The target is a DUF1330 domain-containing protein from Gammaproteobacteria.

Target sequence: MEQKTPAYFIFNVTIHDYEAIKPYQEKVSSTYKPYGGKALVLTNNFETIEGNPLQGHLVILQFEDIQQAHAWHGSKAYQEILPYREKASTTNAWLVEGIFTK

Starting minibinder sequence: SIKAQIAHLKYLVMEVILLLNSAVANLDDNYKRNKKEGRPNLATKKDIEEYAQMAQVFKAQVVASDSFAILNAIRAQAKALKAKVESKIN

Here is the predicted structure of the unmutated complex.
Amino acid sequence: MEQKTPAYFIFNVTIHDYEAIKPYQEKVSSTYKPYGGKALVLTNNFETIEGNPLQGHLVILQFEDIQQAHAWHGSKAYQEILPYREKASTTNAWLVEGIFTK
Amino acid sequence: SIKAQIAHLKYLVMEVILLLNSAVANLDDNYKRNKKEGRPNLATKKDIEEYAQMAQVFKAQVVASDSFAILNAIRAQAKALKAKVESKIN
């Protein structure tokens, strides 16, 4: 098992323009892979168990630790494509630490 | 519009391909860990390279097509490959 505590970037994205977001979608994985980032969840299909329905798209990216997650988000490669997502969508993003597992 | 519907479907298909690429990366990590620890692998290195290449082909096909039927077929194939890749992680 790794001794590092994983970190998760969680995005909830409402896409207004699916054409405008294409360059972001096409390039985003190349920006997080060098930081050990992996896509765990990419969906717009939700089952509501309790409370209000979740809307939009949910994205969960896992990083080896919180330092790598911050390094990715602040990276030149990511920051260069970020405007495509910002222009095409309304997004909330959260960064959380997980617990040590695996 | 039809154009907007195609763009939306392309986005959804690309989500599956991105998840497939993540699954291939996980399988590659599993492969390396098993080799280092002396445990048997359920997939060969050649298999893993082939899965990655198939994902690249799916991506190229999405870019090249504006057909609902073709895009839905790519989506189904990518989902099936993802499941196959995941079944090889031990």

All structures here are computed, and every effect on binding is a prediction from the modelled interface rather than a measurement.

## Trial 1: N26D

The predicted effect of N26D on binding is negative. Asn26, on the binder's first helix, hydrogen-bonds to the target's Lys38. You might expect an aspartate to pair with the same lysine, but it forms a salt bridge with the target's Lys33 instead. Meanwhile the binder's Glu15 and Leu18 come off the target's Leu42, and its Ser22 loses a hydrogen bond to the backbone of the target's Ala39. The new pairing probably draws the helix out of its seat, and the starting design stays.

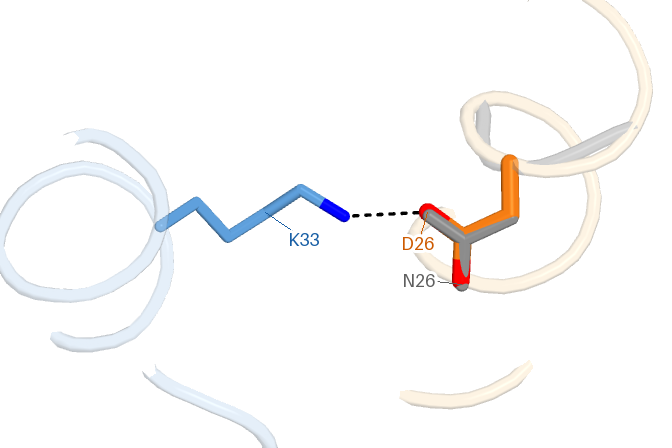
N26D near the target's Lys33, with the old binder laid onto the new pose, the old side chain gray, the new one orange and the target residue blue. Each close-up shows one of several predicted models, with close polar atoms joined by dashes; the description keeps to bonds found in a majority of the models.

## Trial 2: D29I

D29I leaves the design a much weaker binder in the prediction. Asp29, a turn further along the first helix, makes a salt bridge with the target's Lys38. Isoleucine has no charge to offer that lysine, and the variant cannot be placed reliably on the target. That suggests the charge pair helps anchor the helix, and Asp29 stays.

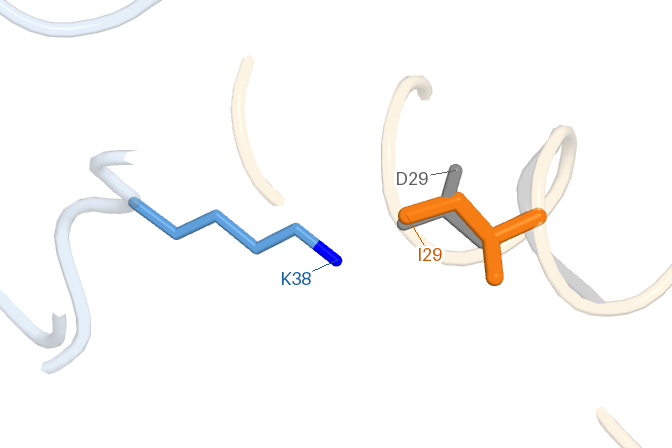
D29I beside the target's Lys38, with the variant laid onto the earlier design's pose.

## Trial 3: H8Y

If H8Y is applied to the binder, binding is expected to go up. His8, early in the first helix, rests against the target's Tyr18 and hydrogen-bonds to it. Tyrosine keeps the packing but makes its hydrogen bond with the target's Asn44, in a loop. Lys59, on the binder's second helix, also gains a bond to the backbone of the target's Glu26. The longer side chain may fit this spot better, though the contacts cannot tell us whether either new bond is responsible. H8Y is carried forward.

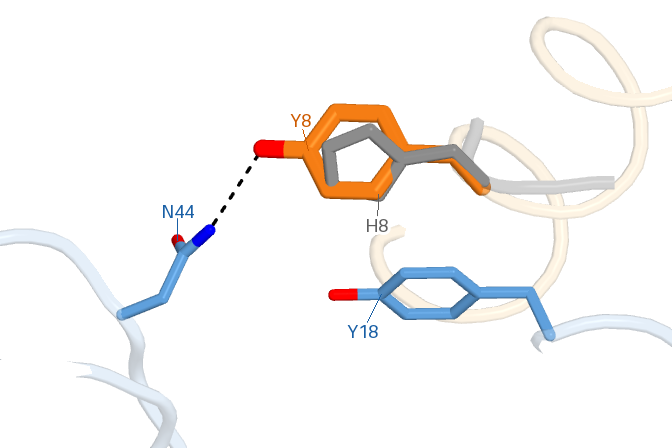
H8Y with the target's Tyr18 and Asn44.

## Trial 4: Y8K

In the model, Y8K renders the binder about as sticky toward the target as the best design so far. Lysine still lies against the target's Tyr18, as its long aliphatic stem allows, but the hydrogen bond to the target's Asn44 goes, as does the one from the binder's Lys59. The binder's Leu12 now touches Asn44. Either that compensates, or those bonds matter less than having a long side chain against Tyr18. With no clear gain, Tyr8 is retained.

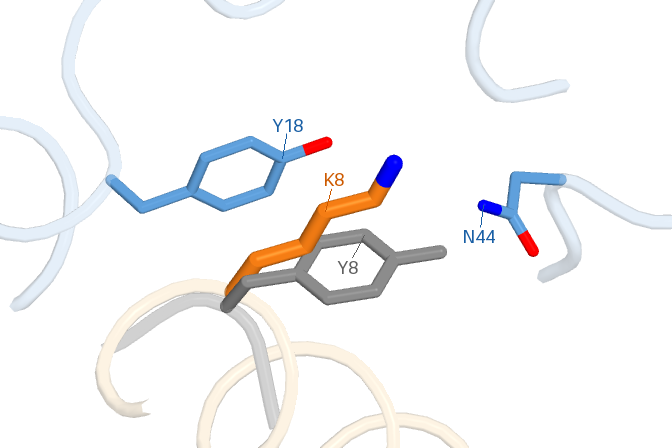
Y8K with the target's Tyr18 and Asn44.

## Trial 5: E15L

The computed effect of E15L on binding is strongly negative. Glu15, midway along the binder's first helix, leans on the target's Leu42 and hydrogen-bonds to its His57, both in strands. Leucine looks a reasonable partner for Leu42, but its side chain cannot hydrogen-bond, and no dependable binding mode emerges. The polar link to His57 is the likely missing piece, and the mutation is dropped.

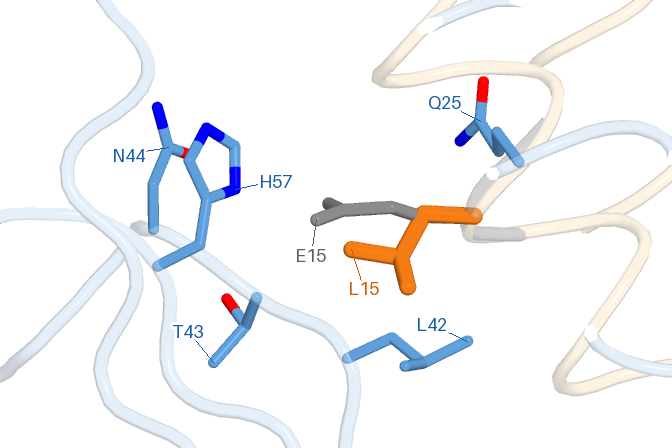
E15L laid onto the earlier design's pose, among target residues including Leu42 and His57.

## Trial 6: A25D

A25D leaves the design a roughly equally good binder by prediction. Ala25, on the first helix, only grazes the target's Lys38, whereas aspartate forms a salt bridge with the target's Lys33. Surface charge pairs often do little more than repay the cost of shedding water, which may be the case here. The binder keeps Ala25.

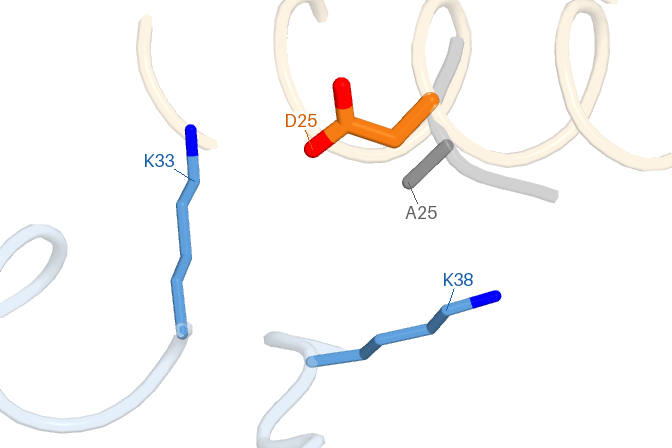
A25D with the target's Lys33 and Lys38.

## Trial 7: L19I

With L19I applied, predicted binding goes down sharply. In the best design so far, Leu19 of the first helix lies along a target strand, across Ala39, Leu40, Val41 and Leu42. Isoleucine reaches only Leu42, and the binder's Ser22, Asn26 and Lys59 all lose their hydrogen bonds to the target. The two side chains are equal in size, but isoleucine branches next to the backbone, and that shape probably keeps the helix from settling onto the strand. Leu19 stays.

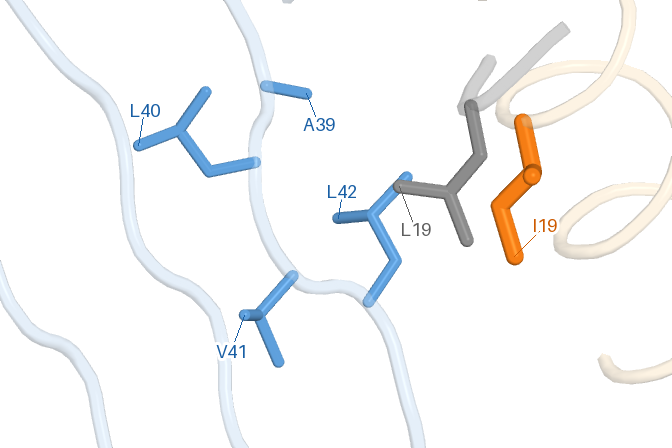
L19I with the target's Ala39, Leu40, Val41 and Leu42.

## Trial 8: N26T

N26T is predicted to render the binder stickier toward the target. The binder's Asn26 hydrogen-bonds to the target's Lys38, and threonine packs against that lysine instead, while the binder's Ala7 loses touch with the target's Glu19. These contacts do not readily explain a gain. Perhaps a compact, neutral side chain suits the lysine's stem without rearranging the interface as aspartate does. N26T joins H8Y in the best design so far.

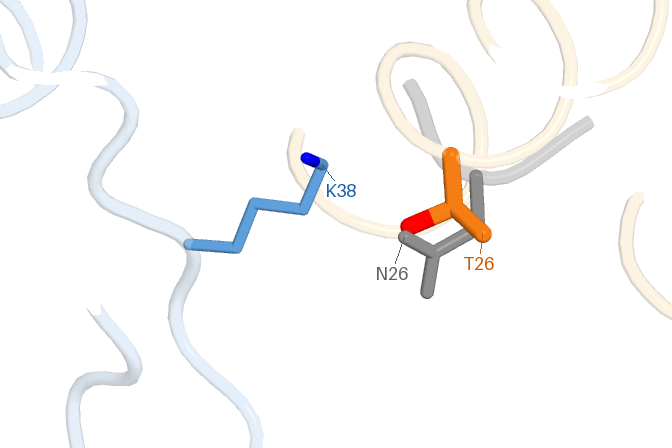
N26T beside the target's Lys38.

## Trial 9: D29Y

The effect of D29Y on modelled binding is severely negative. Tyrosine removes the salt bridge between the binder's Asp29 and the target's Lys38, and the placement of the binder becomes uncertain. An aromatic ring can interact favorably with lysine, yet it fails here just as isoleucine does. The simplest reading is that this position needs its negative charge, and Asp29 is kept.

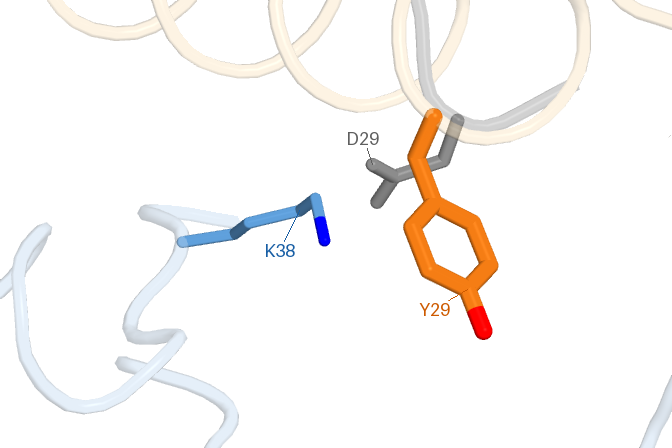
D29Y beside the target's Lys38, with the variant overlaid on the earlier design's pose.

## Trial 10: E15H

E15H leaves a far weaker binder, as computed. In place of Glu15 and its contacts with the target's Leu42 and His57, there is no trustworthy complex to inspect. Histidine can hydrogen-bond, unlike leucine, so polarity alone seems insufficient. Its shorter, stiffer side chain may not reach His57 at a useful angle, and it also lacks glutamate's charge. The binder keeps Glu15.

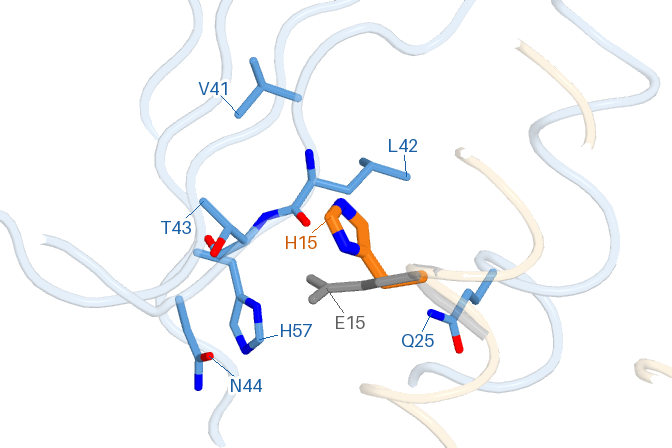
E15H overlaid on the earlier design's pose, with target residues including Val41, Leu42 and His57.

## Trial 11: Y11M

If Y11M is introduced, binding is predicted to fall steeply. Tyr11, on the binder's first helix, nestles among the target's Ile15, Tyr18, Ile21, Gln25 and His57, and has a backbone hydrogen bond with Gln25. Methionine is hydrophobic but narrow and flexible, and the variant finds no well-defined position on the target. A broad, rigid ring is probably needed to engage these residues together, so Tyr11 stays.

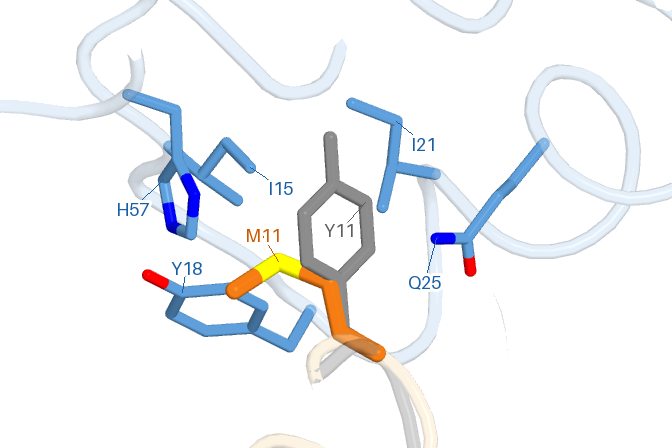
Y11M laid onto the earlier design's pose, with the target's Ile15, Tyr18, Ile21, Gln25 and His57.

## Trial 12: N21E

In the prediction, N21E renders the binder stickier toward the target. Asn21, on the first helix, has no consistent partner across the interface. Glutamate is longer and charged, and it hydrogen-bonds to the target's Ser29 while lying against the target's Lys33 and forming a salt bridge with it. The binder's Lys59 switches from the backbone of the target's Glu26 to Ser29, and the binder's Ala7 regains the target's Glu19.

Since the bridge to Lys33 in A25D brings no clear benefit, the advantage here plausibly comes from combining charge, packing and hydrogen bonding on this target helix. N21E is carried forward with H8Y and N26T.

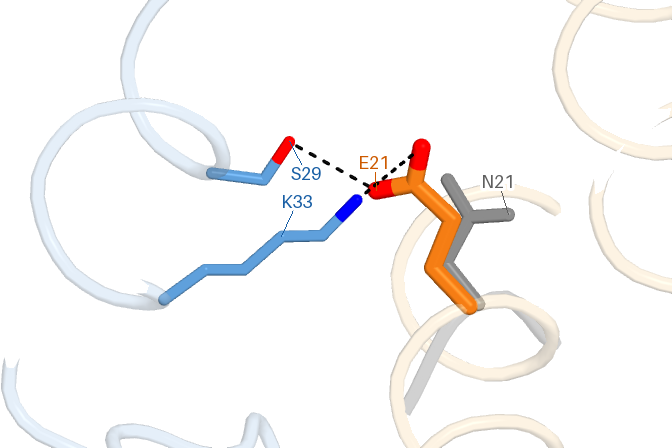
N21E with the target's Ser29 and Lys33.

## Trial 13: Y11L

Y11L is expected to leave the design a much weaker binder. Leucine replaces the ring that spans the target's Ile15, Tyr18, Ile21, Gln25 and His57, and no convincing docking remains. Leucine and methionine both suit helices and both are hydrophobic, so what they lack is presumably tyrosine's flat surface, reach or hydroxyl. These variants cannot separate those features. The binder retains Tyr11.

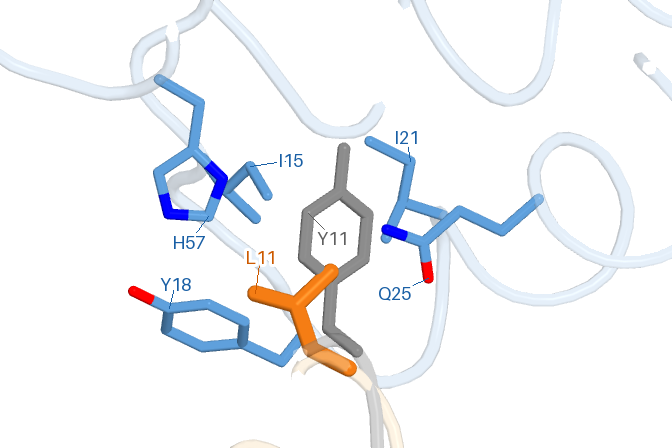
Y11L with the target's Ile15, Tyr18, Ile21, Gln25 and His57.

## Trial 14: S22N

The predicted effect of S22N on binding is strongly negative. Ser22, on the binder's first helix, tucks against the target's Lys38 and Ala39 and hydrogen-bonds to the Ala39 backbone. Asparagine preserves that bond but loses the packing. The binder's Leu19 also lifts off the target's Leu40 and Val41, and its Glu21 loses the bond to the target's Ser29. The extra bulk probably wedges the surfaces apart, and Ser22 stays.

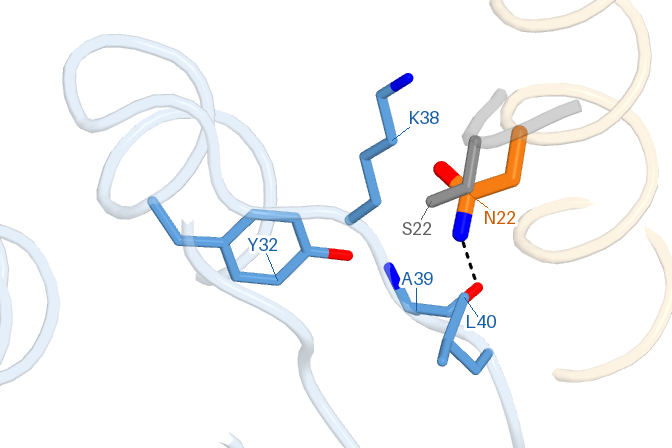
S22N with the target's Tyr32, Lys38, Ala39 and Leu40.

## Trial 15: E15Y

If E15Y is applied, computed binding goes down. Tyrosine keeps glutamate's contact with the target's Leu42 and its hydrogen bond to His57, and adds packing against the target's Thr43 and His57. The binder's Ala25 now meets the target's Lys38, but its Leu19 loses the target's Leu40 and Val41. Keeping the His57 bond may be why tyrosine does less harm than leucine or histidine, while its bulk may unseat Leu19. Glu15 is retained.

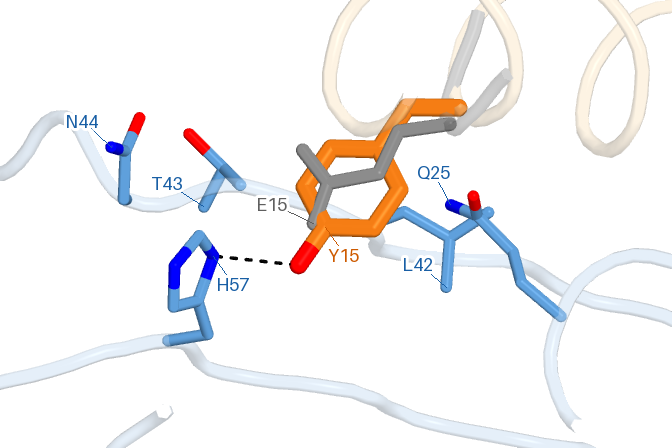
E15Y among target residues including Leu42, Thr43 and His57.

## Trial 16: S22Y

As modelled, S22Y renders the binder far less sticky toward the target. Tyrosine abandons serine's place against the target's Lys38 and Ala39, and the binder docks differently, with Tyr22 against the target's Leu42 and His57 and hydrogen-bonded to the latter. Together with S22N, this suggests that the original site has room only for a small side chain. The mutation is not kept.

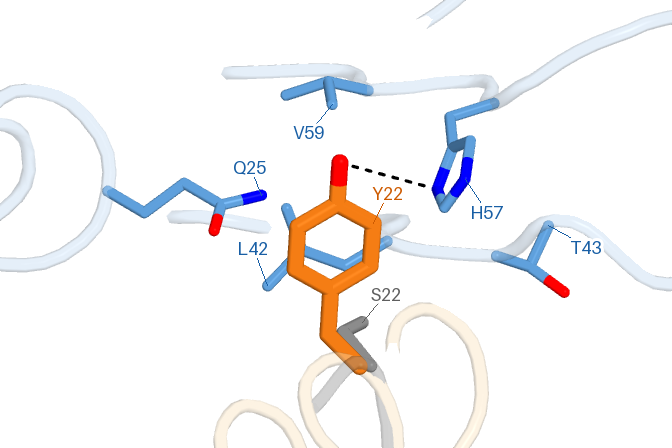
S22Y with target residues including Leu42 and His57, and the old binder laid onto the new pose.

## The best design overall

The best design of the series is H8Y/N21E/N26T. It is predicted to bind far better than the start, and its interface is modelled with confidence.

Final sequence: SIKAQIAYLKYLVMEVILLLESAVATLDDNYKRNKKEGRPNLATKKDIEEYAQMAQVFKAQVVASDSFAILNAIRAQAKALKAKVESKIN

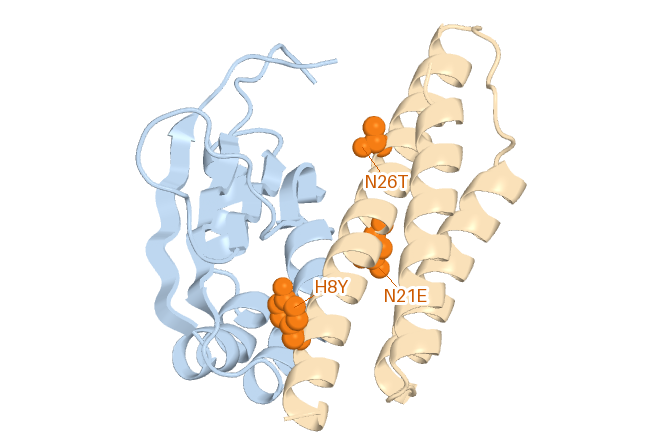
The whole final complex, with the target pale blue, the binder pale orange and the side chains of H8Y/N21E/N26T as orange spheres.

## What this target wants from a binder

The predictions favor an interface carried mainly by the binder's first helix. They call for tyrosine at position 11, set among the target's Ile15, Tyr18, Ile21, Gln25 and His57, and glutamate at 15 to hydrogen-bond to His57. Along the target strand from Lys38 to Leu42, they favor leucine at binder position 19 for packing, a small serine at 22 for the Ala39 backbone, and aspartate at 29 to pair with Lys38.

Around that core, the models prefer a long side chain at binder position 8 against the target's Tyr18, with tyrosine and lysine about equal. They also prefer glutamate at 21, facing the target's Ser29 and Lys33, and a neutral threonine at 26.

The binder changes they disfavor are aliphatic replacements for Tyr11, loss of the carboxylate at 15 or 29, isoleucine at 19, added bulk at 22 and aspartate at 26. An extra contact or salt bridge is no guarantee of better predicted binding, particularly when it loosens the helix from the target strand.